User: The target is ribonuclease VapC51 from the Mycobacterium tuberculosis complex.

Target sequence: MALKYLLDTSVIKRLSRPAVRRAVEPLAEAGAVARTQITDLEVGYSARNETEWQRLMVALSAFDLIESTASHHRRALGIQRLLAARSQRGRKIPDLLIAAAGEEHGLVVLHYDADFDLIAAVTGQPCQWIVPAGTID

Starting nanobody, numbered sequentially along its chain: EVQLVESGGGLVQPGRSLTLSCAASGFISVLTLDGWYRQAPGKQRELVAAILGGGTYYADSVKGRFTISRDNAKNSIYLQMNSLRPEDTALYYCARADVDFGSPMPDVWGQGTQVTVSS

Advisor: All structures and outcomes here are computed predictions, with no experimental confirmation.

User: Does binding go up, go down or stay flat with D100L/M105Q?

Advisor: Down, by prediction, so the starting design remains the reference. In CDR3, Asp100 rests against target Leu15 and Ser16, whereas leucine meets target Ala59. Gln105 gives up methionine's packing against target Thr51 and Glu52, and binder Val99 loses its backbone hydrogen bond to target Arg21. Either substitution could be responsible.

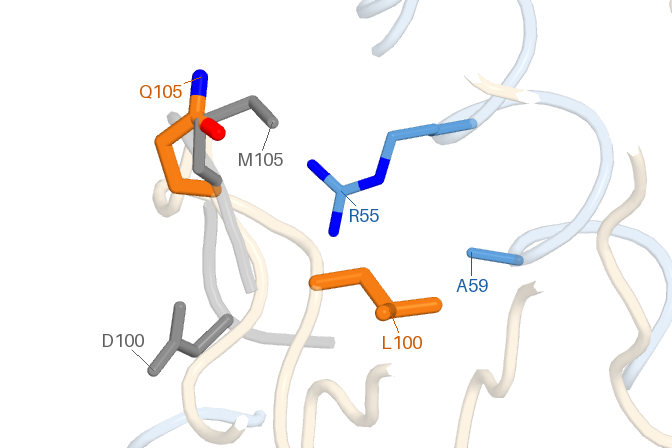
D100L/M105Q near target Arg55 and Ala59, with the old binder overlaid on the new pose, old side chains gray, new ones orange and target residues blue. The close-ups each come from a single predicted structure, whose polar contacts are dashed; the discussion ignores those that don't recur across predictions.

User: Where does L33Y/D98T stand relative to the reference?

Advisor: Behind it in predicted binding. In CDR1, tyrosine extends leucine's contact with target Ala59 to Arg55 and Val58. However, Thr98 in CDR3 only grazes target Arg21, which aspartate lay against, and binder Val99 again loses its hydrogen bond.

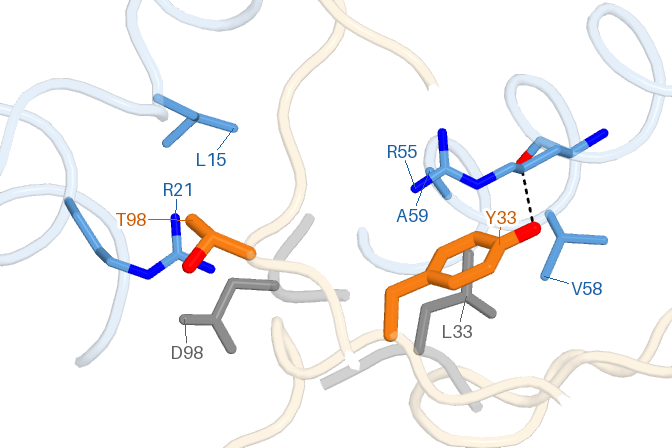
L33Y/D98T with target Arg21, Arg55, Val58 and Ala59.

User: Does P104W leave the target bound more firmly?

Advisor: No, less firmly in the prediction. Pro104 in CDR3 sits against target Glu52, while tryptophan lies on Arg55. Some contacts form elsewhere, but binder Leu33, Leu47 and Ala50 lose packing, suggesting that the bulky ring shifts the nanobody.

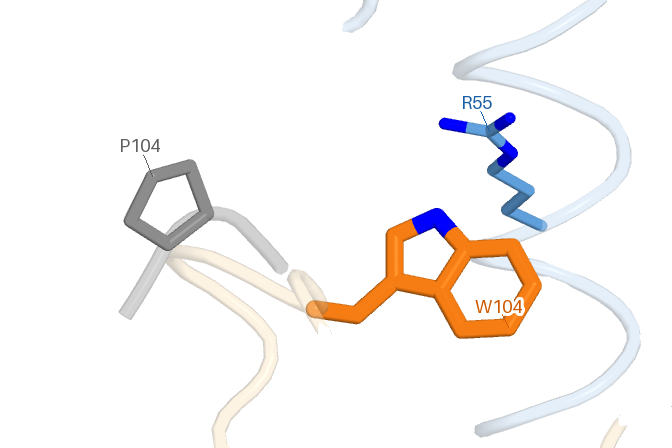
P104W beside target Arg55, with the old binder overlaid on the new pose.

User: Weaker or stronger with S29Y/L33Y?

Advisor: Far weaker, as modelled. In the reference's CDR1, Ser29 hydrogen-bonds to target Glu25 and Leu33 touches target Ala59. The tyrosines may crowd this surface, but the variant cannot be placed reliably enough to tell.

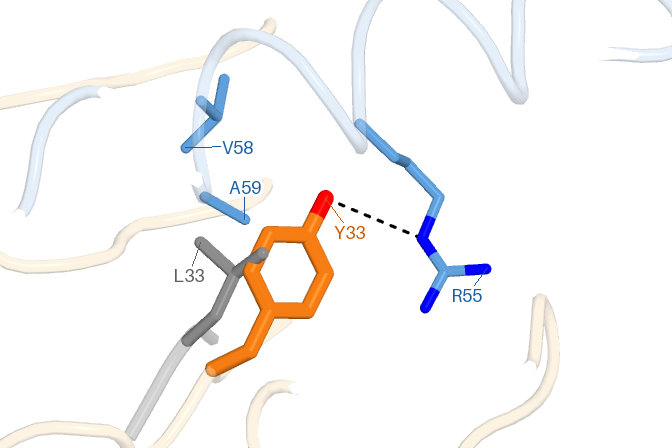
L33Y with target Arg55, Val58 and Ala59.

User: Does L33R/A97L make a better or worse binder?

Advisor: A much worse one, by prediction. It puts a charge where Leu33 meets target Ala59 and enlarges CDR3's Ala97, which skims target Arg55. With no dependable pose, the cause stays unresolved.

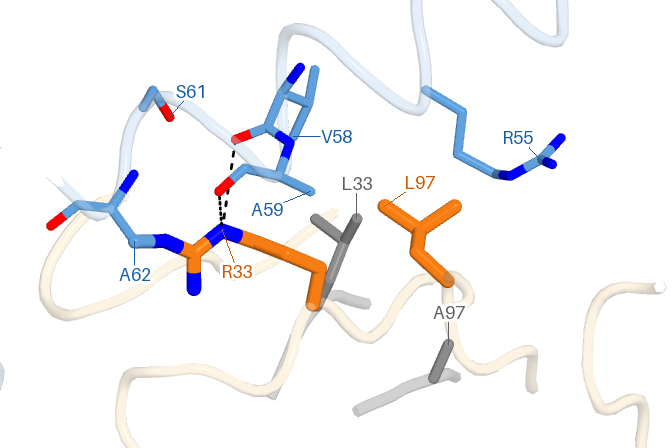
L33R/A97L with target Arg55, Val58 and Ala59.

User: Could L33A give a tighter hold?

Advisor: No, a looser hold is expected. Alanine loses leucine's contact with target Ala59 and finds no lasting replacement, probably because it is too short to reach the helix.

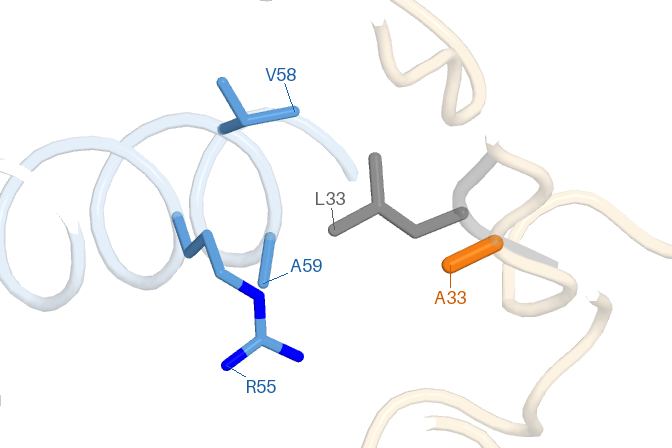
L33A with target Arg55, Val58 and Ala59.

User: Up, down or flat for L33F/D100V?

Advisor: Predicted binding goes down. Phe33 trades target Ala59 for Arg55, while Val100 leaves the target's Leu15 and Ser16 loop for Arg55 and Ala59. Binder Asp98 and Val99 lose contacts with target Arg21, which the new ones may not offset.

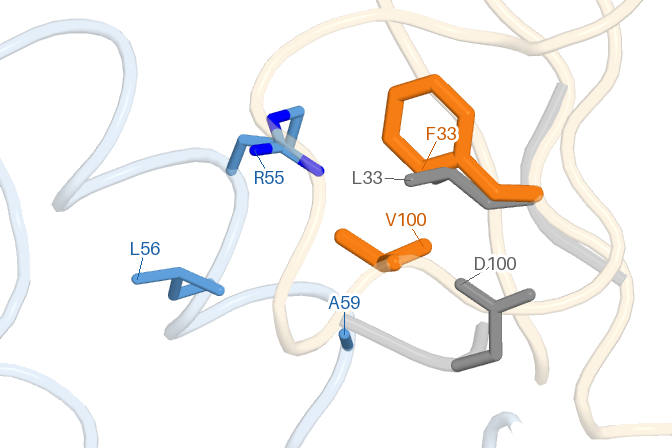
L33F/D100V near target Arg55, Leu56 and Ala59, with the old binder overlaid on the new pose.

User: Where does S29T stand?

Advisor: Level with the reference in predicted binding, so it is not kept. Threonine retains a hydroxyl and the hydrogen bond to target Glu25, and its extra methyl appears tolerated.

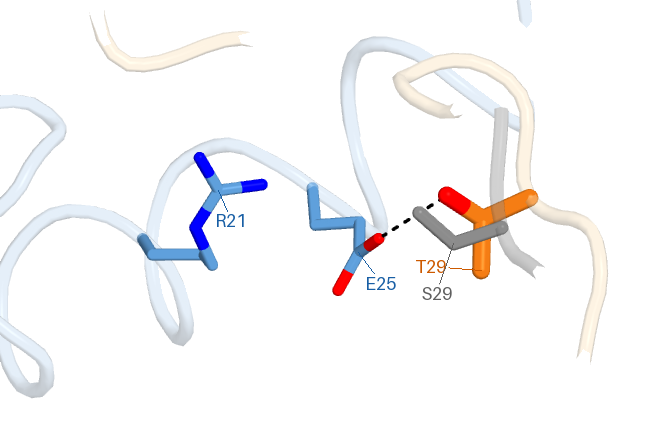
S29T with target Arg21 and Glu25.

User: Is the target held more firmly with L31E?

Advisor: No, far less firmly, as computed. Leu31 in CDR1 nestles among target Arg21, Glu25 and Phe63. The variant has no reliable pose, but a carboxylate plausibly suits neither the aromatic Phe63 nor the acidic Glu25.

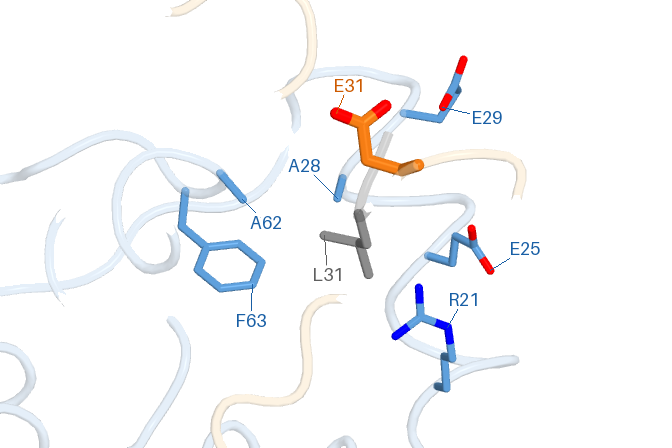
L31E overlaid on the earlier design's pose, near target Arg21, Glu25 and Phe63.

User: Is F101W/P104N weaker or stronger?

Advisor: Weaker, by prediction. Phe101 in CDR3 occupies a hydrophobic pocket of target Ile12, Leu15, Val43, Ala59, Leu60 and Phe63. Tryptophan loses target Val43 and Phe63, suggesting a poorer fit. Asn104 adds hydrogen bonds to target Glu52 and Arg55 but sacrifices proline's rigidity, so either substitution may carry a cost.

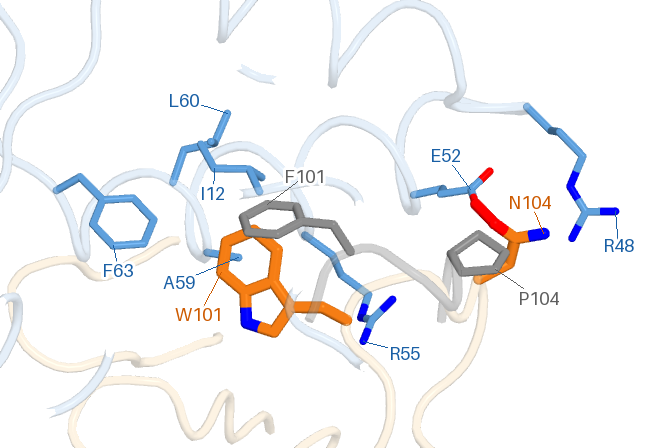
F101W/P104N with target Ile12, Glu52, Arg55 and Phe63.

User: Better or worse with S29R/V30N?

Advisor: Worse, as modelled. In CDR1, Arg29 loses serine's hydrogen bond to target Glu25 and approaches target Arg21, where repulsion is likely. Asn30 keeps valine's contact with target Glu29 but not Ala28.

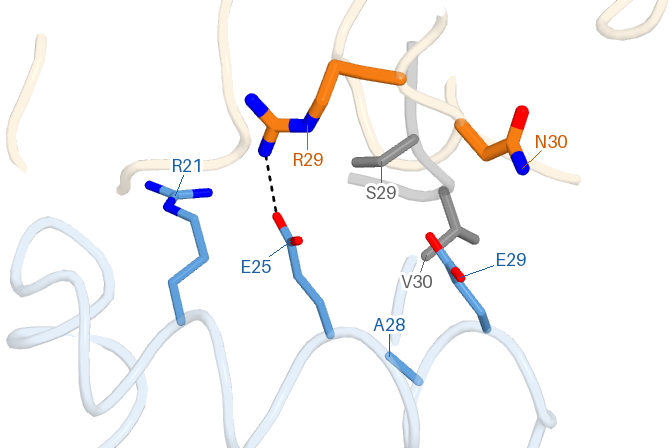
S29R/V30N with target Arg21, Glu25, Ala28 and Glu29.

User: Could S29T/G102A tighten the hold?

Advisor: Yes, the predicted hold is tighter, and this becomes the reference. Thr29 preserves the bond to target Glu25. In CDR3, Ala102 brushes target Ser16, whereas glycine had no stable contact. Since S29T alone was level, G102A or the pairing seems responsible, perhaps because alanine stiffens the loop.

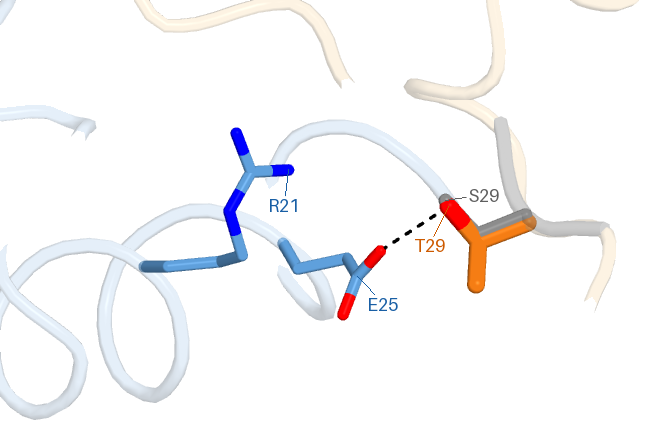
S29T beside target Arg21 and Glu25.

User: Does L52A/G54K move binding up, move it down or leave it flat?

Advisor: Up, by prediction, and both substitutions are carried forward. In CDR2, Leu52 lay against target Ala59 and Ala62, while alanine meets Val58. Binder Ala52, Gly55 and Lys54, previously an unengaged glycine, now form backbone hydrogen bonds with target Ser61, although binder Tyr57 loses its bond to target Gln54. The smaller residue 52 may let the loop approach, but neither substitution is tested alone.

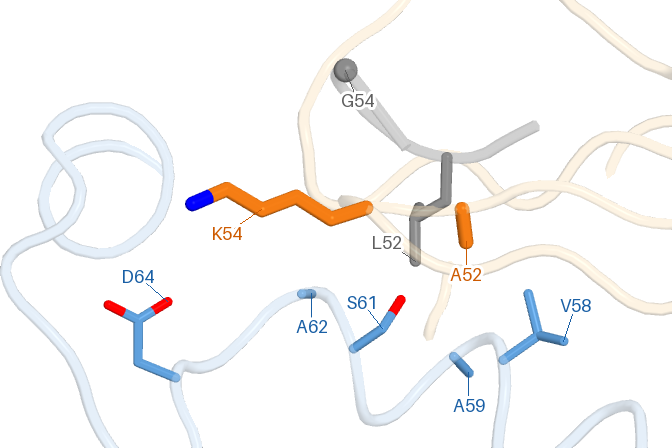
L52A/G54K with target Val58, Ala59, Ser61 and Ala62.

User: Where does T29S/S103D stand against this reference?

Advisor: Level in predicted binding, so the reference stays. Serine bonds to target Glu25 just as threonine does. Ser103 in CDR3 only grazes target Arg55, and aspartate forms no lasting contact despite its complementary charge.

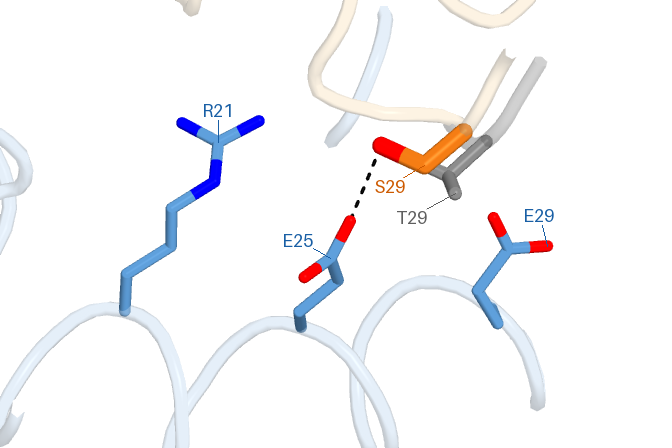
T29S with target Arg21, Glu25 and Glu29.

User: Does G55L/Y57M hold the target more firmly?

Advisor: No, less firmly, as modelled. In CDR2, Leu55 lies against target Val58 and Ser61 but loses glycine's backbone bond to Ser61. Met57 keeps tyrosine's contact with target Gln54 and adds Val58. The lost bond may outweigh the added packing.

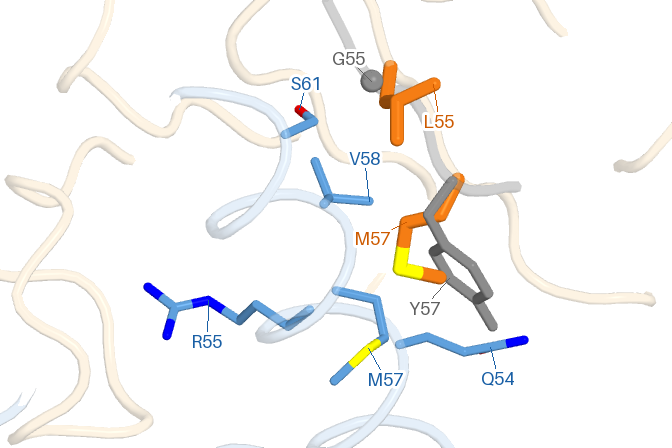
G55L/Y57M with target Gln54, Val58 and Ser61.

User: Weaker or stronger with P106K?

Advisor: Stronger, by prediction, making it the new reference. Pro106 in CDR3 only skims target Arg55, and lysine has no consistent partner, so the effect seems indirect. Binder Phe101 and Ala102 now engage target Lys13, and binder Pro104 trades a backbone bond to target Arg55 for packing against Arg48. Binder Asp100 releases target Leu15 and Ser16. Removing proline may let the loop resettle.

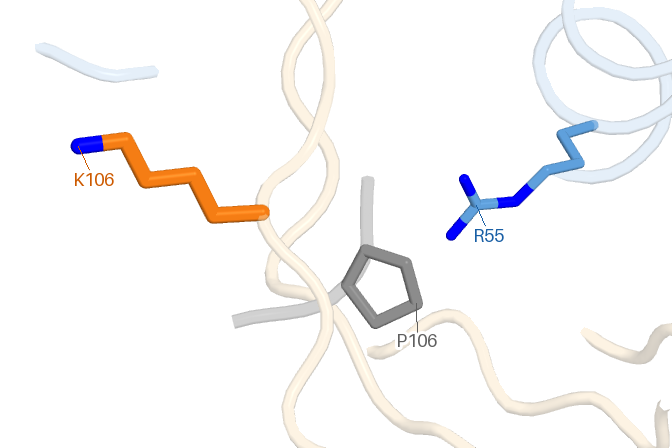
P106K with target Arg55.

User: Which design is best overall?

Advisor: The one carrying S29T/L52A/G54K/G102A/P106K, which is predicted to bind far better than the start, with a confidently modelled interface.

Its sequence: EVQLVESGGGLVQPGRSLTLSCAASGFITVLTLDGWYRQAPGKQRELVAAIAGKGTYYADSVKGRFTISRDNAKNSIYLQMNSLRPEDTALYYCARADVDFASPMKDVWGQGTQVTVSS

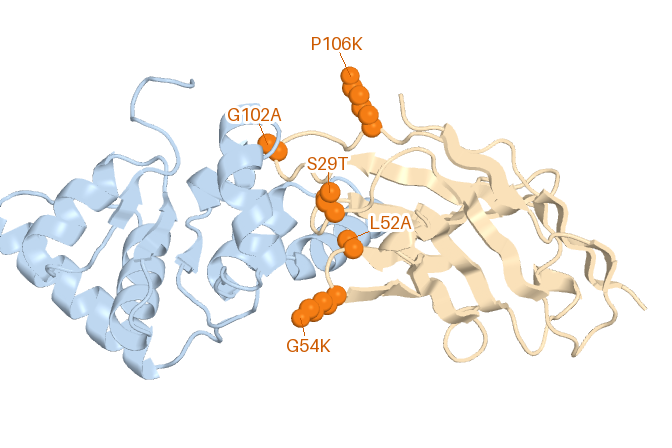
The final complex, with the target pale blue, the binder pale orange and side chains that differ from the start as orange spheres.

User: What does this target want from a binder?

Advisor: The predictions favor hydrophobic anchors of the right size: binder Phe101 in the pocket around target Val43 and Phe63, Leu31 beside that same Phe63, and Leu33 against the helix bearing target Arg55. For polar contacts, they favor serine or threonine at binder position 29 for target Glu25, and a CDR2 with Ala52, Lys54 and Gly55 making backbone bonds with target Ser61. In the final model, binder Tyr37 hydrogen-bonds to target Arg55 and binder Asp107 forms a salt bridge with it, though neither is varied.

In CDR3, they favor Ala102 and Lys106, apparently for loop shape, with Asp100 and Pro104 retained. They disfavor an acid at binder position 31, alanine at 33 and tryptophan at 104. Large residues at 29, aromatics or arginine at 33, hydrophobic replacements at 100 and tryptophan at 101 also fare poorly, although that evidence comes only from paired substitutions.